Designing a Minibinder for a Histidine Phosphatase Family Protein

A tryptophan sits on a helix among alanines and a leucine, with charged side chains nearby. It marks our site on the target, a histidine phosphatase family protein from Gammaproteobacteria.

Target sequence: MSAMIDLLRHGDTGQRSYRGQLDDPLSDLGWAQLRAAVEGRHWELVVSSSLRRCAEFAQELAASRRLPCRIDPRLAEYHFGAWQGVPVEALAETQGEALARFWADPVAHPPPGAETFTQFRQRLGAALDDVADEARGRDVLVVTHGGAIRLLRCWAEGRGYGDMAGIEVPHASLHRLVWRTAETGA

Starting 69-residue minibinder: MKWSFDYEEFFEILEELSEEELRKLFRLLLKKFRKEEKDEHHHHHHHHNKSDYELIIIIVAILAAILLI

Here is the predicted structure of the unmutated complex.
């Protein structure tokens, strides 16, 4: 089975670091970005990461448009381990080699204390399989994060995961992909 | 101080570039870094100046920190 899925990255949070699974709210700008991004677009189902910067918007959107909305913690951002919350200048100065290696080959070089790439891939794949089954041909919006979208696009497009760094995912950007579930094997 | 990288000054220089220019620079340098990391004959990379490699790492890290948060 395949499904067309729209992925939406959350808006600005006012933070200048890798947030990962730190649970920031959206900034006023982040709300404005997201409201502009969905204007004139229509969906029949909303599924969201459980993190506030995704879930608060997804729930507001679904309520205002009277859409079904499901929260799925498996759609959370990559857990960046020890890098979470470290100011970007300090991270570049103290962890620069590790940071370069991560983005060059995220499969081989996870940050200290981070989840493995395999864990990240497996939970995202399972979440999208369930989204595809739940959609039943409906237009579906998935509200998630930059790292998640980069991974899923590489996966769906048959690209190596070193290409994640080259995928532009601005705040509140929409990314349509075709998702093929493992259950459809036919 | 003998050789050290001035991170603050470099961040200020990067602020003069457009996001498009920063992303182009990042892609080029990351590709170069990735190629050097994958080189199974890494020892034939016998340059007298290892600081060029260290500079690539520094710049890639800064750009990743700016562009990929």

Every structure and every change in binding here is computed, not measured.

That tryptophan is target Trp103, and at the start binder Leu30, Ala64 and Leu68 gather against it. The binder's first helix meets target Glu89 and Glu93, its second runs past target Arg101 and Ala104, and its third lies along target Gly96 and Ala100 before ending in a short tail. Each round makes substitutions in the incumbent, the best binder so far.

Problem 1. Is predicted binding enhanced by Phe26→Thr, Val60→Ser and Ala64→Lys?

Solution. No, it is greatly diminished, and no reliable pose emerges. In the incumbent, Phe26 on the second helix touches target Ala165. On the third, Val60 meets target Ala100, and Ala64 nestles against target Leu99 and Trp103. Making these nonpolar contacts polar or charged probably spoils the fit, though we cannot divide the blame.

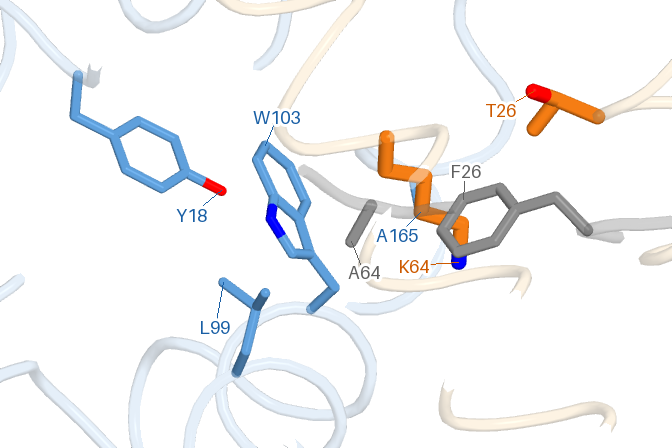
Ala64→Lys and Phe26→Thr appear with old side chains in gray, new ones in orange, and target Tyr18, Leu99, Trp103 and Ala165 in blue. Throughout, dashed lines are the polar contacts of just the one model drawn; the text follows the consensus of the predictions, so the two can differ.

Problem 2. Does a variant with Glu37→Ile and Leu68→Asp retain, exceed or fall short of the incumbent's binding?

Solution. It is predicted to fall far short, and its placement is uncertain. Second-helix Glu37 gives up a salt bridge to target Arg101, and the tail loses the leucine covering target Trp103 and Ala165. Aspartate is costly to strip of water, so it plausibly suits that nonpolar patch poorly.

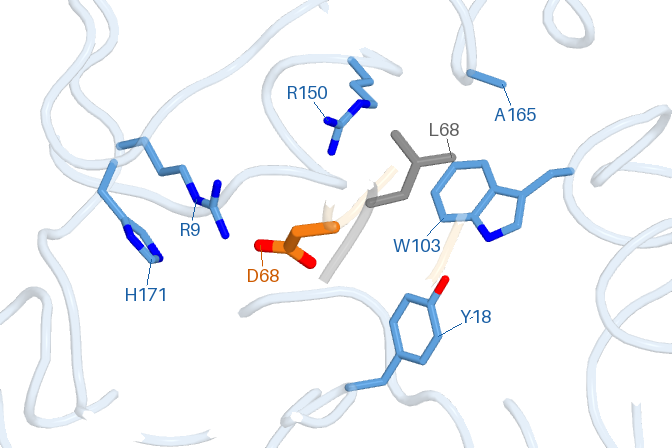
Leu68→Asp is overlaid on the incumbent's pose beside target Tyr18, Trp103 and Ala165.

Problem 3. If we want tighter binding, is a variant with Arg23→Gln, Ala61→Val and Ile69→Trp worth synthesizing?

Solution. No, it is expected to bind far worse, with no dependable pose. The incumbent's second-helix Arg23 touches target Glu168, and third-helix Ala61 rests on target Gly96. Terminal Ile69 fits against target Arg16, Ser17, Tyr18 and Val88. Extra bulk at either of the last two positions may prevent a close approach.

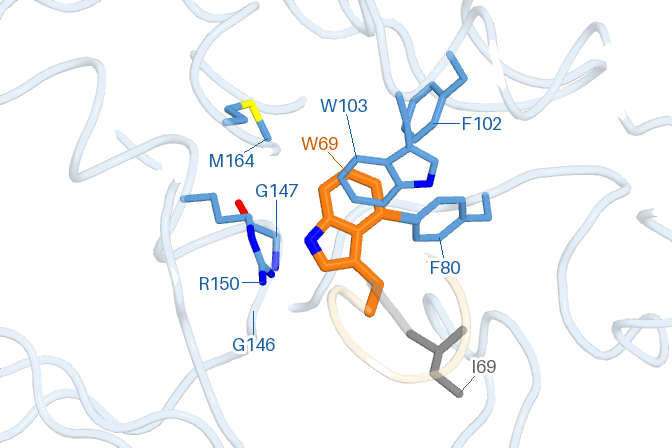
Ile69→Trp is shown with target Phe80, Phe102, Trp103 and Arg150.

Problem 4. With Arg23→Tyr, Glu37→Ser and Leu67→Gln, does the design bind less well than the incumbent?

Solution. Yes, far less well in the prediction, which cannot place it with confidence. The second helix loses charges that complement target Glu168 and Arg101, which may matter. Third-helix Leu67 only grazes target Arg150, so its contacts explain little.

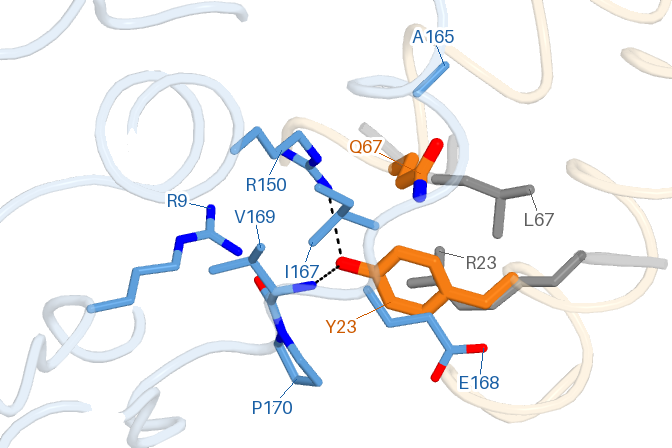
Arg23→Tyr and Leu67→Gln are shown with target Arg9, Arg150 and Glu168.

Problem 5. Do Tyr7→Phe, Glu8→Lys and Ile66→Leu reduce affinity for the target?

Solution. No, predicted affinity increases, and all three enter the incumbent. On the first helix, Tyr7 touches target Glu93, whereas Phe7 also reaches target Glu89 and Ala92. Without its hydroxyl, the ring may settle better on alanine and the glutamates' carbon stems. Binder position 8 makes no lasting contact either way, and third-helix Leu66 just brushes target Arg16.

Elsewhere, binder Trp3 now meets target Gly96 and hydrogen-bonds to the backbone of target Glu93. Binder Glu15 gains a salt bridge to target Arg16, while binder Ala61 leaves target Leu99. The credit belongs to the substitutions together.

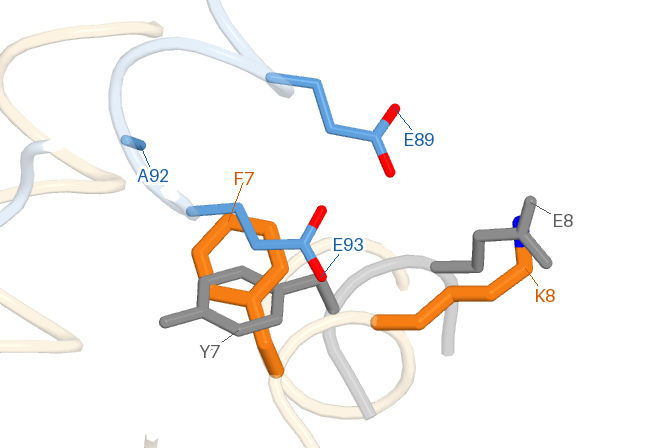
Tyr7→Phe and Glu8→Lys are shown with target Glu89, Ala92 and Glu93.

Problem 6. Is binding enhanced by Glu15→Asp, Leu30→Arg and Phe33→Leu?

Solution. No, modelled binding is sharply diminished. First-helix Asp15 keeps the bridge to target Arg16. On the second helix, Arg30 keeps target Trp103 but loses Ala104, and Leu33 holds none of the phenylalanine's contacts with target Ala100, Arg101 and Ala104. The binder shifts, and its Trp3 lets go. Weaker nonpolar packing along the second helix is a likely cause.

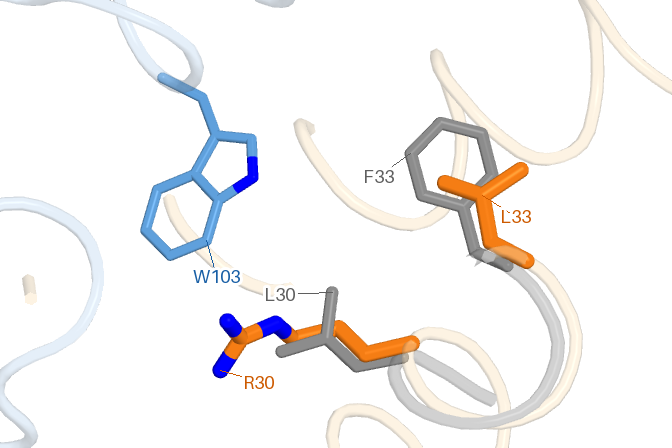
Leu30→Arg and Phe33→Leu appear with target Trp103, the old binder overlaid on the new pose.

Problem 7. Does a variant with Trp3→Arg and Ala65→Tyr retain, exceed or fall short of the incumbent's binding?

Solution. Its computed binding falls far short, without a trustworthy pose. The opening loop loses the tryptophan that engages target Glu93 and Gly96. Third-helix Ala65 sits against target Val88, where a tyrosine ring may not fit. Either change could be responsible.

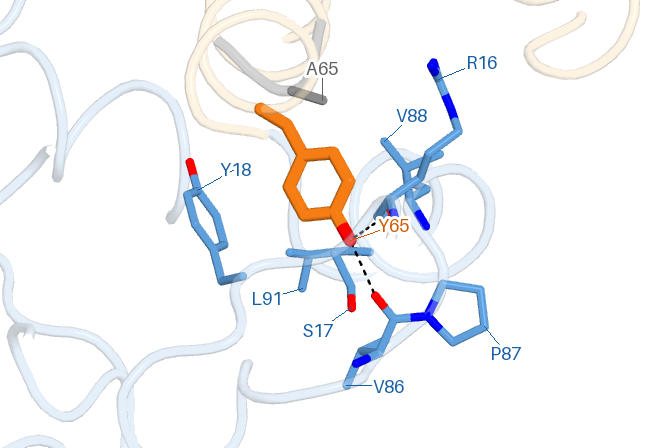
Ala65→Tyr is shown with target Arg16, Tyr18 and Val88.

Problem 8. For tighter binding, is a variant with Phe11→Trp and Glu37→Leu worth synthesizing?

Solution. Yes, likely so: predicted binding improves, and this becomes the incumbent. First-helix Trp11 keeps the phenylalanine's contact with target Glu89 and adds a hydrogen bond, which an indole NH can donate and a phenyl ring cannot. Leu37 lies against target Arg101, while the salt bridge passes from binder Glu37 to binder Glu40. That arrangement may satisfy both the arginine's carbon chain and its charged tip.

Binder Met1 also gains a backbone hydrogen bond with target Thr94. In exchange, binder Glu15 loses its bridge, and binder Ala64 loses its hydrogen bond to target Tyr18 and its contact with target Leu99. Neither substitution is tested alone.

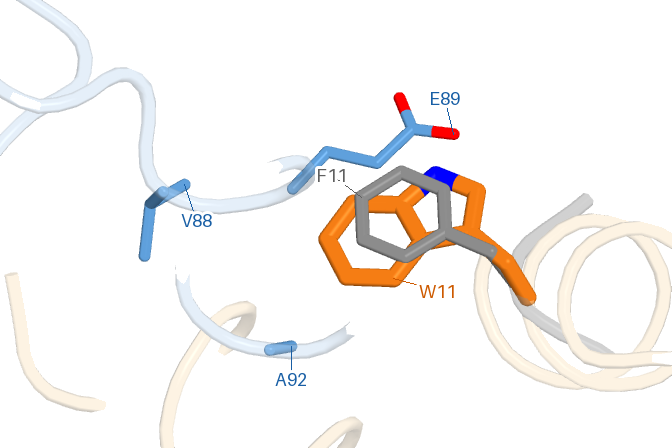
Phe11→Trp is shown with target Val88, Glu89 and Ala92.

Problem 9. With Glu40→Met and Ala64→Val, does the design bind less well than the incumbent?

Solution. Yes, it is predicted to bind much less well, and finds no convincing pose. Methionine cannot replace the second helix's new salt bridge to target Arg101, and branched valine may crowd target Trp103 where alanine fits.

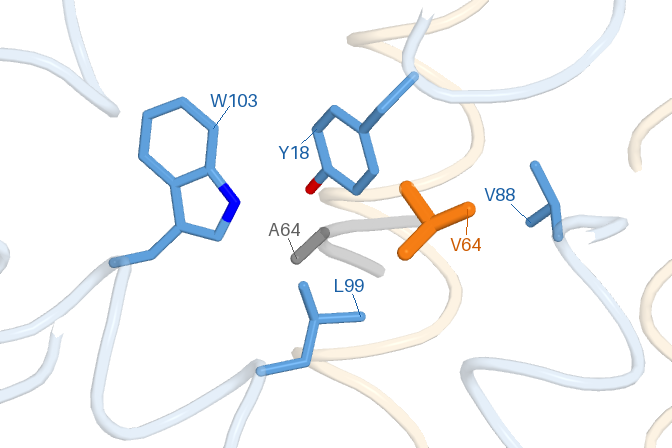
Ala64→Val is shown with target Tyr18, Val88, Leu99 and Trp103.

Problem 10. Do Leu30→Arg, Ala61→Pro and Ile69→Val reduce affinity?

Solution. Yes, computed affinity drops steeply, and the binder moves. Its position 30 trades target Ala104 for Gly166, and its position 61 trades target Gly96 for Leu99, Ala100 and Trp103. Val69 touches target Tyr18 but lacks the isoleucine's backbone hydrogen bond to target Arg9. Binder Met1 and Trp3 lose their hydrogen bonds too. Proline may distort the third helix, and Arg30 again accompanies a displaced binder, as in round 6.

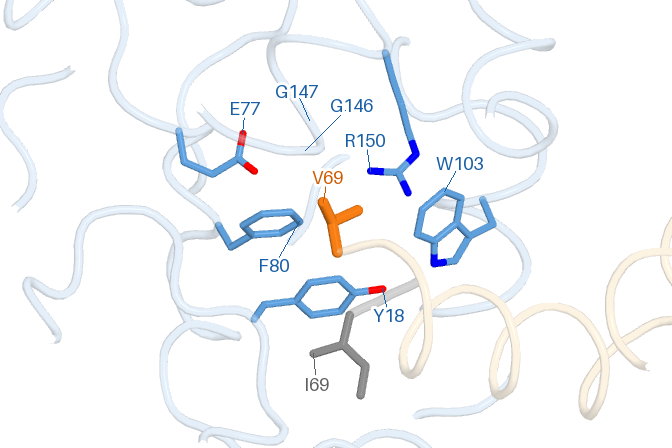
Ile69→Val is shown with target Tyr18, Phe80, Trp103 and Arg150.

Problem 11. Is binding enhanced by Arg23→Met, Tyr53→Asn and Ala61→Thr?

Solution. No, predicted binding is greatly diminished. Met23 still touches target Glu168 but cannot form the salt bridge that Arg23 now makes. Third-helix Asn53 loses the tyrosine's faint contact with target Glu97 and Arg101, and binder Glu40 loses its bridge. Yet Thr61 adds target Ala92 and Leu99 and hydrogen-bonds to the backbone of target Gly96. New contacts need not mean improvement; here the lost charge pairs may outweigh them.

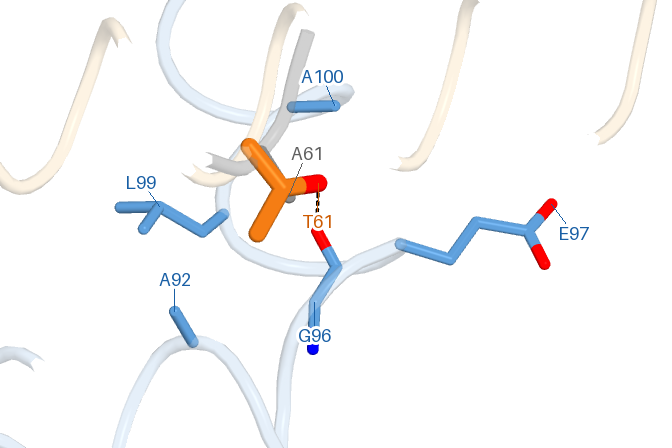
Ala61→Thr is shown with target Ala92, Gly96 and Leu99.

Problem 12. Does a variant with Trp3→Phe, Arg34→Phe and Glu40→Gln retain, exceed or fall short of the incumbent's binding?

Solution. It falls short in the prediction, though less severely than the previous variant. Phe3 holds neither of the tryptophan's partners, target Glu93 and Gly96. Second-helix Phe34 touches target Ala104 and Asp105, but forfeits the arginine's hydrogen bond to the Ala104 backbone and its bridge to target Asp163. Gln40 only skims target Arg101. Binder Met1 also lets go, and although binder Ala64 regains target Tyr18 and Leu99, that apparently does not repay the polar losses.

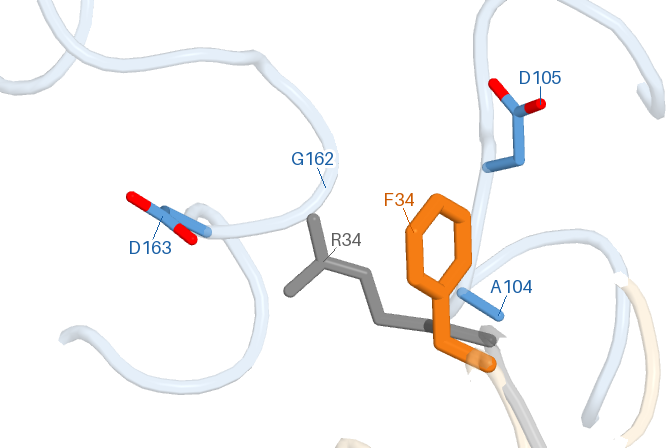
Arg34→Phe is shown with target Ala104, Asp105, Gly162 and Asp163.

Problem 13. Is a variant with Arg27→Lys and Ile69→Val worth synthesizing for tighter binding?

Solution. Probably not; predicted binding looks about the same, so the incumbent stays. Second-helix position 27 has no persistent target contact with either side chain. Val69 keeps target Arg16, Ser17 and Val88 and adds Tyr18, while losing the backbone hydrogen bond to target Arg9. A smaller branched residue seems tolerated, which points suspicion in round 10 toward binder Arg30 or Pro61.

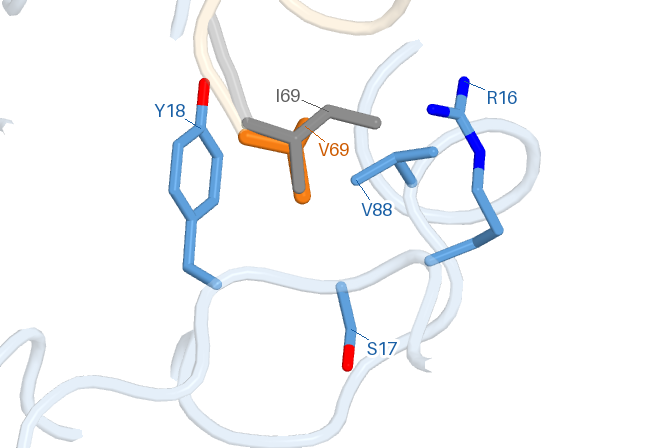
Ile69→Val is shown with target Arg16, Ser17, Tyr18 and Val88.

Problem 14. With Phe33→His, Leu37→Val and Leu68→Arg, does the design bind less well than the incumbent?

Solution. Yes, modelled binding is far poorer, and the pose is unresolved. Histidine is more polar than Phe33 and valine shorter than Leu37, so both may cover target Arg101 less well. Binder Leu68 lies on target Trp103 and Ala165, with its backbone hydrogen-bonded to target Tyr18. Charges of either sign at position 68 have now accompanied large setbacks, suggesting a nonpolar preference.

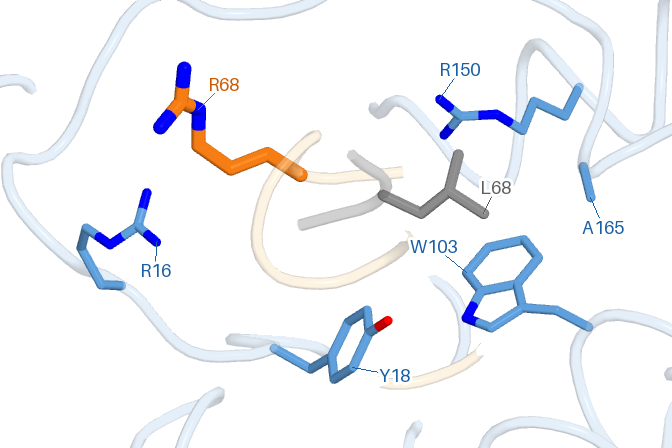
Leu68→Arg is overlaid on the incumbent's pose beside target Tyr18, Trp103, Arg150 and Ala165.

Problem 15. Do Phe7→His and Ala61→Val reduce affinity?

Solution. Yes, expected affinity falls sharply, with no secure placement. Histidine may be a poor replacement for the phenyl ring against target Glu89, Ala92 and Glu93. Valine again enlarges the residue facing target Gly96, where the lack of a side chain probably lets the helices approach closely.

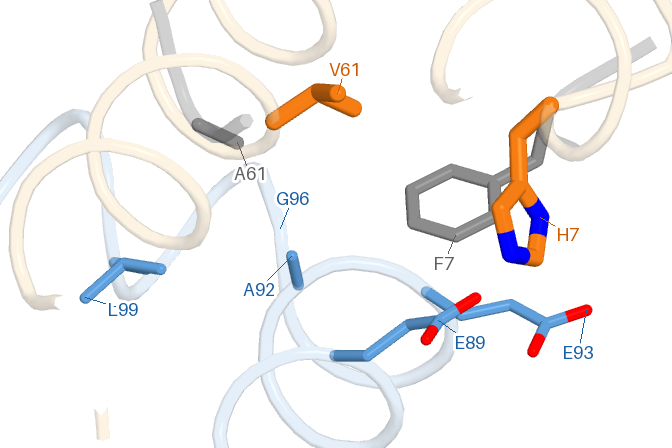
Ala61→Val and Phe7→His are overlaid on the incumbent's pose beside target Glu89, Ala92, Glu93 and Gly96.

Problem 16. Is binding enhanced by Ala61→Tyr and Leu68→Trp?

Solution. No, predicted binding is much diminished, and the binder cannot be reliably placed. Large rings replace the alanine facing target Gly96 and the leucine against target Trp103 and Ala165. Crowding at either spot is plausible, so shape may matter as much as nonpolar character.

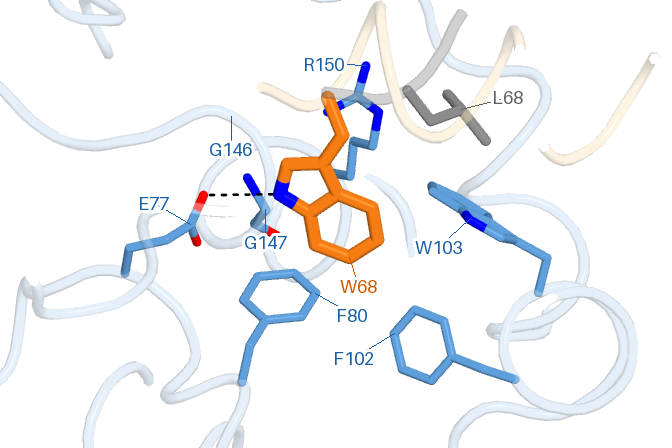
Leu68→Trp is shown with target Phe80, Phe102, Trp103 and Arg150.

The best design overall comes from round 8 and carries Tyr7→Phe, Glu8→Lys, Phe11→Trp, Glu37→Leu and Ile66→Leu. It is predicted to bind far better than the start, with a confidently modelled interface.

Final sequence: MKWSFDFKEFWEILEELSEEELRKLFRLLLKKFRKELKDEHHHHHHHHNKSDYELIIIIVAILAALLLI

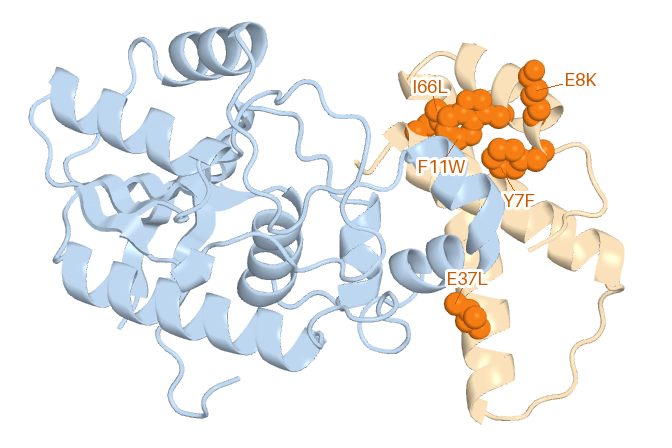
The whole final complex shows the target in pale blue, the binder in pale orange, and side chains that differ from the start as orange spheres.

What, then, does this target want? Because substitutions always come in groups here, each preference is an inference. Near the binder's beginning, the predictions favor aromatic residues: Phe7 over target Ala92 and the nearby glutamates, and Trp3 and Trp11, which both pack and hydrogen-bond.

Along the second helix, they favor nonpolar Phe26, Leu30, Phe33 and Leu37 against target Ala165, Ala104, Ala100 and Arg101. Complementary charges accompany that strip, with binder Arg23, Arg34 and Glu40 pairing with target Glu168, Asp163 and Arg101, respectively.

On the third helix, they favor nonpolar Val60 against target Ala100, and small alanines at 61, 64 and 65 facing target Gly96, Trp103 and Val88. In the tail they favor Leu68 beside target Trp103, followed by isoleucine or valine. They disfavor enlarging those alanines, putting charge at binder position 30 or 68, placing tryptophan in the tail, and giving up salt bridges without a replacement.